Biochemist: What surface does the nanobody cover on this target, a putative quinol monooxygenase from Vibrio?

Target: MYAVIVNFDIVPDEFDAFLPQMKANANASLQEPQCEQFDVCWNEGENTVFLYELYHSEEAFQFHLETAHFKHFNETTHHMISGKRITCFSQVHQNTRSDNS

Starting nanobody: EVQLVESGGGLVQAGGSLRLSCAASGRTFSILWMGWFRQAPGKERTFVARIESYGGTTYYADSVKGRFTISRDNAKNTVYLQMNSLKPEDTAIYYCAAEAYGTGEPSKTYWGQGTQVTVSS

Predicted structure:
Amino acid sequence: MYAVIVNFDIVPDEFDAFLPQMKANANASLQEPQCEQFDVCWNEGENTVFLYELYHSEEAFQFHLETAHFKHFNETTHHMISGKRITCFSQVHQNTRSDNS
Amino acid sequence: EVQLVESGGGLVQAGGSLRLSCAASGRTFSILWMGWFRQAPGKERTFVARIESYGGTTYYADSVKGRFTISRDNAKNTVYLQMNSLKPEDTAIYYCAAEAYGTGEPSKTYWGQGTQVTVSS
Repeated sequence: MYAVIVNFDIVPDEFDAFLPQMKANANASLQEPQCEQFDVCWNEGENTVFLYELYHSEEAFQFHLETAHFKHFNETTHHMISGKRITCFSQVHQNTRSDNS
Repeated sequence: EVQLVESGGGLVQAGGSLRLSCAASGRTFSILWMGWFRQAPGKERTFVARIESYGGTTYYADSVKGRFTISRDNAKNTVYLQMNSLKPEDTAIYYCAAEAYGTGEPSKTYWGQGTQVTVSS
């Protein structure tokens, strides 16, 4: 498993337009065969978005970066983002309730 | 960490062309994008062009669209900026930039030392 943490700072006037685009990208990303989890987190009024992304491998994350939905997300949102930071982890002790799968 | 070295700057007449190169070296990091920014005397540093490492998507500032072309050799971690139809307002220090990520630390933008481009009228 390969974990990707993303923090976005969003231009305040753009937050309401950004969030639906991020949710659409998250939904499409979860359809990638090697994307295990893609969570979008925020607090109202803070103009920040936190992502937890979990892939089967680093190569699966690199595949995600080449998808049409990711490219579309980038094209439509890059003017809305005032800051972005990515932190990756190559070792993951995944601890999820497995009784639902 | 990642070091960026620009080359190809110089003096050129208006309407002329230059090709800038930037090579990335250092520790093994995964590069997300490479690009170019410029800073004219007394002005803020502004975006010129960038290319994504995955998928090869390019972005350009409006002021350079149709005149500048960014390209990349991923195997060499080198980015190129072909600058055509140069104008005096293109005169600036051109900085190579790259965002790279590694394990356990936030991604960081790395900057080169800059290369001077001077376009005479």

Structural biologist: A helical face and the neighbouring strand. Nanobody Y54 rests on the helices, while CDR3 hydrogen-bonds to the backbone of target I86 and C88. Numbering is sequential along each chain. All structures and binding effects here are computed and would need experimental confirmation. Each round changes the template, the best nanobody so far.

Biochemist: Y54 hydrogen-bonds to target Q62 and lies against L65 and E66; P106 grazes target R85, I86 and T87. Does Y54→M/P106→D sacrifice binding strength?

Structural biologist: Yes, predicted strength drops sharply. No reliable pose emerges, and either change could be responsible.

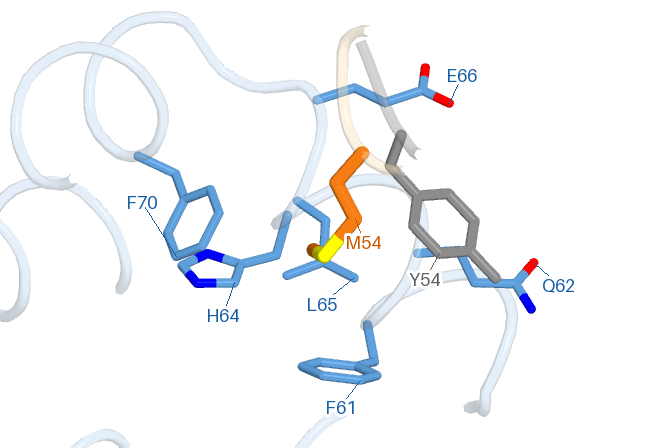
Y54→M overlaid on the earlier pose near target Q62, L65 and E66, with old side chain gray, new orange and target blue. The close-ups each come from a single predicted structure, whose polar contacts are dashed; the text goes by what most predictions agree on, which may be fewer bonds.

Biochemist: Is P106→E, at that same light contact, an upgrade?

Structural biologist: No, a predicted downgrade, with uncertain docking. Proline's rigidity may help shape CDR3.

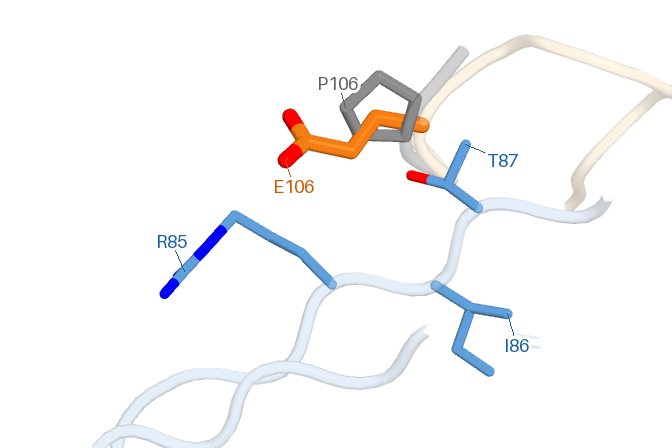
P106→E beside target R85, I86 and T87.

Biochemist: L32 leans on target I86, and Y54 on the helices. Is L32→F/Y54→T a gain-of-binding variant?

Structural biologist: No, it loses predicted binding and has no dependable pose. Threonine may cover too little, or phenylalanine may crowd the strand.

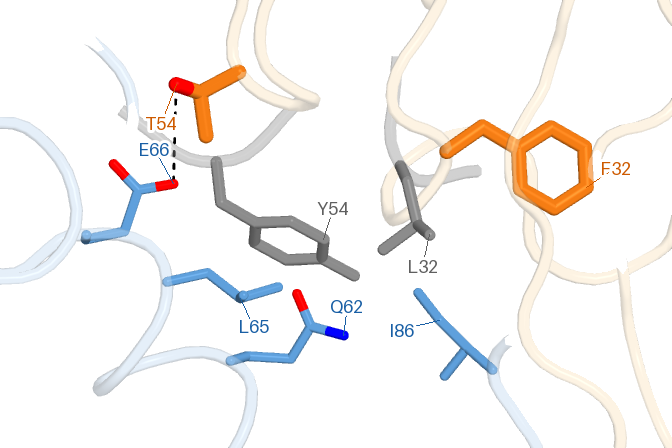
L32→F/Y54→T with target Q62, L65, E66 and I86.

Biochemist: T103 skims target C88, F89 and S90. Does T103→L reduce binding?

Structural biologist: No, predicted binding increases, making this the template. Leucine packs against all three, probably because it is longer and more hydrophobic. Nanobody E99 also gains a salt bridge to target K84.

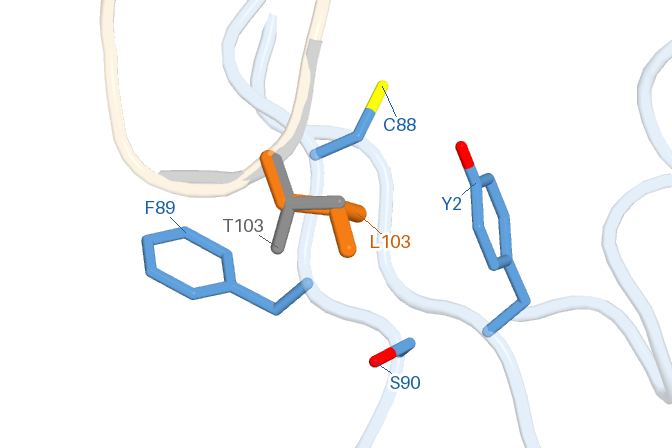
T103→L with target Y2, C88, F89 and S90.

Biochemist: Y54 still hydrogen-bonds to target Q62, and T57 brushes target K71 and E75. Any benefit from Y54→F/T57→S?

Structural biologist: Yes, a predicted benefit, and both carry forward. F54 keeps the packing on Q62 and L65, nanobody Y101 now hydrogen-bonds to Q62, and S57 only grazes K71. The hydroxyl at 54 seems dispensable, though neither change can claim the gain.

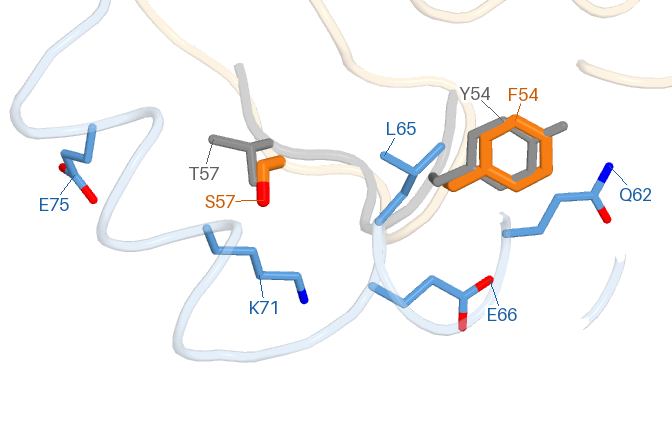
Y54→F/T57→S with target Q62, L65, E66, K71 and E75.

Biochemist: S30 now hardly reaches target E58, while E99 pairs with target K84. Does S30→R/E99→Y cost binding strength?

Structural biologist: Yes, the predicted cost is large. Yet R30 forms a salt bridge with E58, Y99 hydrogen-bonds to K84's backbone, and nanobody E52 to target N74. These additions apparently cannot offset whatever is disturbed.

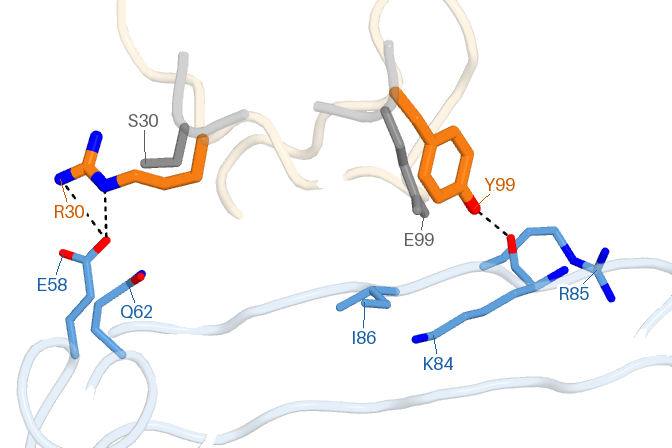
S30→R/E99→Y with target E58, Q62 and K84.

Biochemist: Is E99→Y alone, replacing the partner of target K84, an upgrade?

Structural biologist: No, a steep predicted downgrade, without a trustworthy pose. Tyrosine could therefore explain the previous loss, perhaps because its bulk distorts the base of CDR3.

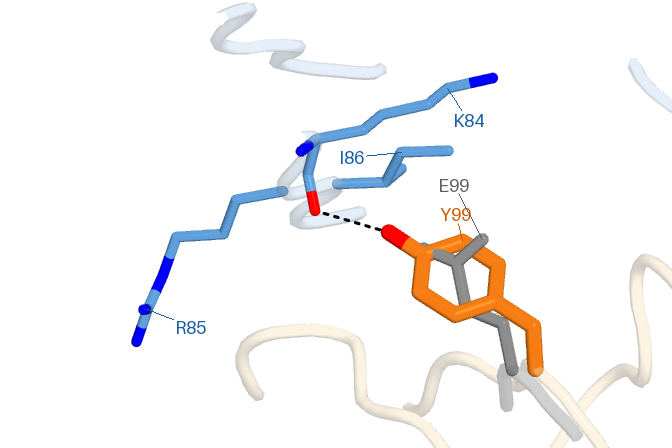
E99→Y near target K84, R85 and I86.

Biochemist: Y101 hydrogen-bonds to target E58 and Q62 and packs against F61 and C88. S107 hydrogen-bonds to target I86's backbone. Does Y101→K/S107→N gain binding?

Structural biologist: No, predicted binding falls heavily and placement becomes uncertain. Lysine lacks the ring and asparagine may disrupt the backbone bonding; their effects can't be separated.

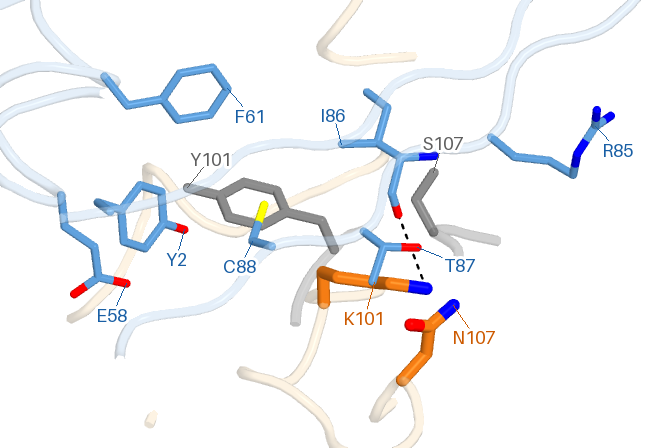
Y101→K/S107→N with target E58, F61, I86 and C88.

Biochemist: F29 has no lasting target contact, and S30 just brushes target E58. Does F29→W/S30→R reduce binding?

Structural biologist: No, it increases predicted binding and becomes the template. R30 forms a salt bridge with E58, and W29's backbone hydrogen-bonds to target Q62. Nanobody Y101 adds packing on E58 and L103 on target Y2, while L32 leaves I86. Charge pairing plausibly helps, though tryptophan may contribute too.

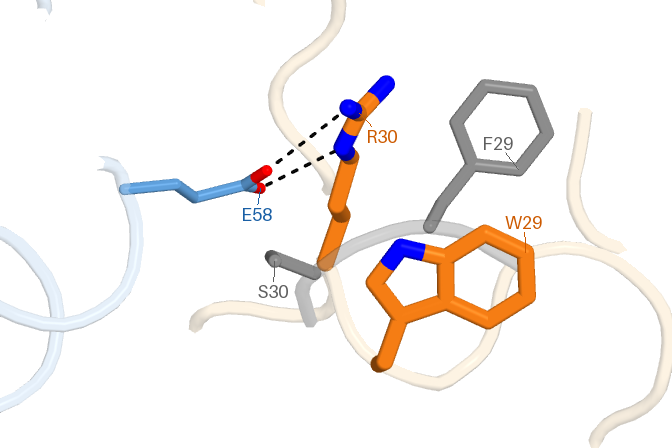
F29→W/S30→R near target E58, with the old binder overlaid on the new pose.

Biochemist: F54 covers target Q62, L65 and E66; L103 covers target Y2, C88, F89 and S90. Any benefit from F54→Y/L103→V?

Structural biologist: None, it's a major predicted liability. Y54 regains its Q62 hydrogen bond, but W29 loses its own, and V103 only skims the target. Valine's shorter reach is a plausible cause, although tyrosine may share the blame.

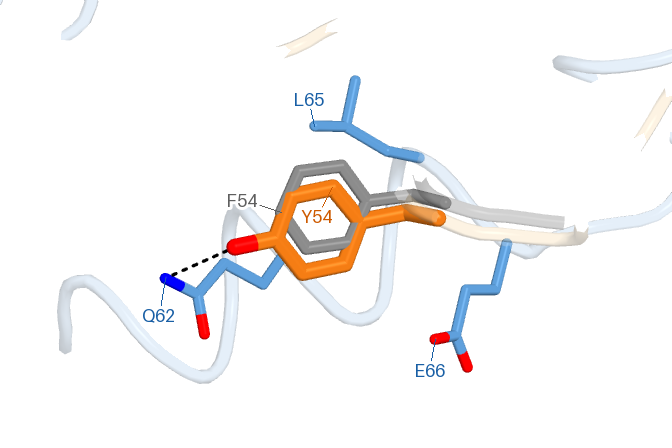
F54→Y with target Q62, L65 and E66.

Biochemist: P106 now rests against target R85, and F54 on its helical patch. Does F54→S/P106→L sacrifice strength?

Structural biologist: Yes, predicted strength plunges, leaving no credible pose. Losing the ring, the proline's stiffness or both could account for it.

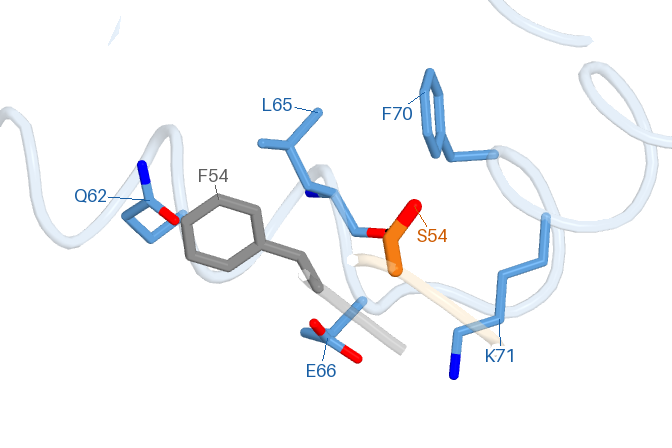
F54→S near target Q62, L65, E66, F70 and K71.

Biochemist: E99 now only grazes target K84, and A100 has no stable contact. Is E99→N/A100→S an upgrade?

Structural biologist: Yes, a predicted upgrade, and the new template. Neither new residue steadily touches the target, but nanobody Y101 gains packing on target I86. The effect may be indirect, through loop shape. Position 99 evidently needn't be charged.

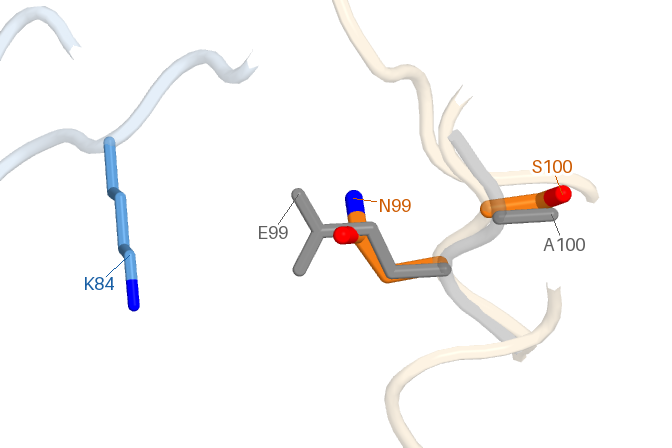
E99→N/A100→S near target K84.

Biochemist: R30 pairs with target E58, and Y101 contacts target E58, F61, Q62, I86 and C88. Is R30→N/Y101→K a gain-of-binding variant?

Structural biologist: No, the predicted loss is severe, with no convincing pose. Removing both a charge pair and the central ring probably leaves too little anchorage.

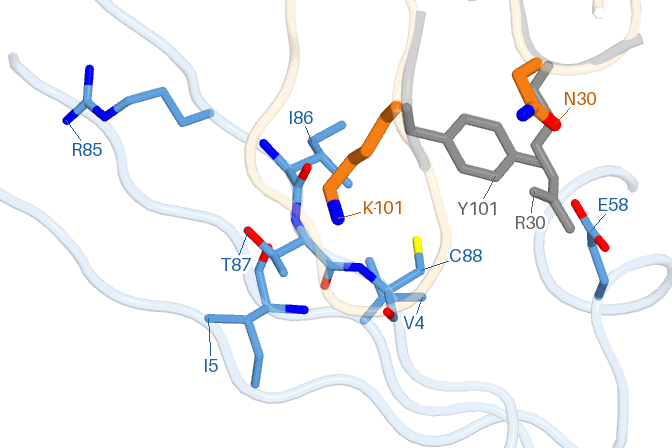
R30→N/Y101→K overlaid on the earlier pose near target E58, I86 and C88.

Biochemist: R50 lightly touches target H78, and F54 covers target Q62, L65 and E66. Does R50→Q/F54→Q reduce binding?

Structural biologist: Yes, predicted binding is reduced. Q50 still grazes H78, while Q54 keeps L65 and E66 but loses Q62. Nanobody L32 returns to target I86 and S57 hydrogen-bonds to target E75, apparently not enough to compensate. A flexible amide may cover this patch less well than a ring.

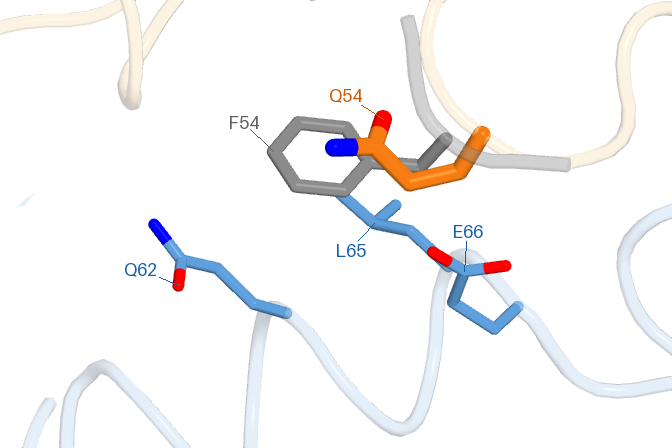
F54→Q with target Q62, L65 and E66.

Biochemist: With F54 on that patch and L103 against target Y2, C88 and S90, any benefit from F54→N/L103→F?

Structural biologist: None, a large predicted liability. N54 loses Q62, F103 merely brushes C88, and nanobody Y101 stops packing on target E58, despite added strand contacts from L32 and E105. Position 103 may need leucine's shape more than bulk, though asparagine confounds the comparison.

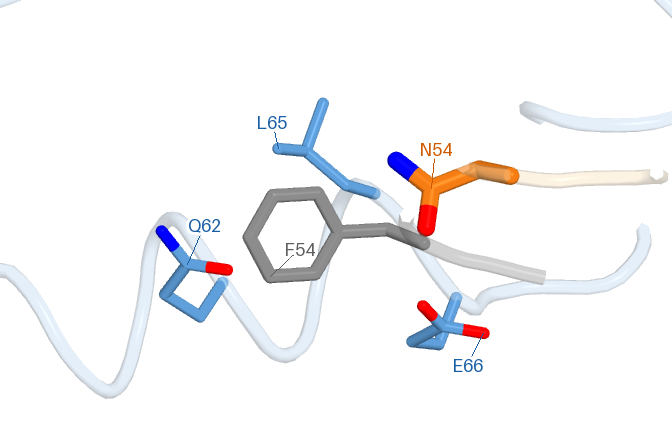
F54→N with target Q62, L65 and E66.

Biochemist: R30 pairs with target E58, and G104 hydrogen-bonds backbone to backbone with target C88. Does R30→L/G104→Y sacrifice strength?

Structural biologist: Yes, a great deal of predicted strength. The nanobody docks differently, with L30 against target L65 and F70, and Y104 against E58. The original pose may have no room for a ring at 104, and it also loses the salt bridge.

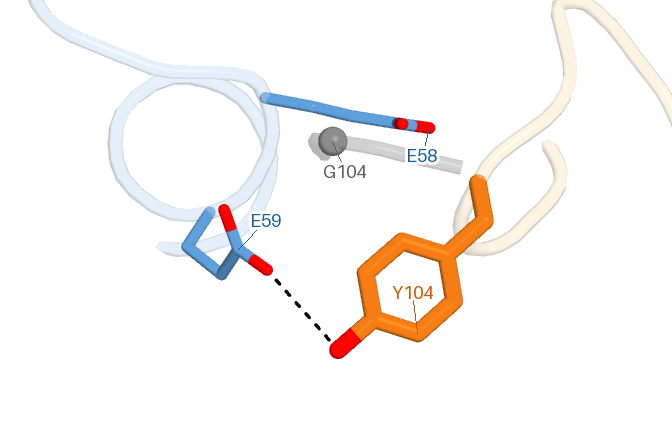
G104→Y near target E58 and E59, with the old binder overlaid on the new pose.

Biochemist: Which design comes out best?

Structural biologist: The one carrying F29→W/S30→R/Y54→F/T57→S/E99→N/A100→S/T103→L. Its predicted binding is far better than the start's, and its interface is confidently modelled.

Final nanobody: EVQLVESGGGLVQAGGSLRLSCAASGRTWRILWMGWFRQAPGKERTFVARIESFGGSTYYADSVKGRFTISRDNAKNTVYLQMNSLKPEDTAIYYCAANSYGLGEPSKTYWGQGTQVTVSS

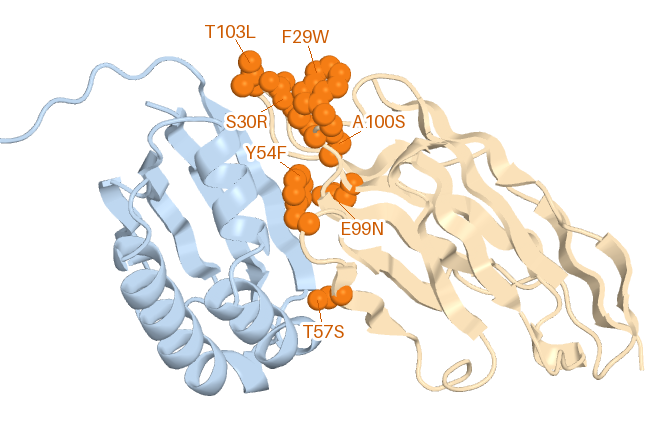
The final complex, target pale blue and nanobody pale orange, with changed side chains as orange spheres.

Biochemist: What does this target want from a binder?

Structural biologist: Along the strand, the predictions favor backbone pairing: nanobody G102 and G104 with target C88, and S107 with target I86. Leucine at 103 packs against target Y2, C88 and S90, and is the only gain traced to a single change. Nanobody Y101 spans strand and helix, combining ring packing with hydrogen bonds to target E58 and Q62.

On the helices, they favor nanobody F54 over target Q62, L65 and E66, R30 opposite target E58, W29's backbone at Q62, and Y59 against target H78.

They disfavor tyrosine at nanobody position 99 and glutamate in place of P106, each tried alone. On weaker evidence from paired changes, they also argue against non-aromatic residues at 54, lysine at 101, valine or phenylalanine at 103, and bulk at 104.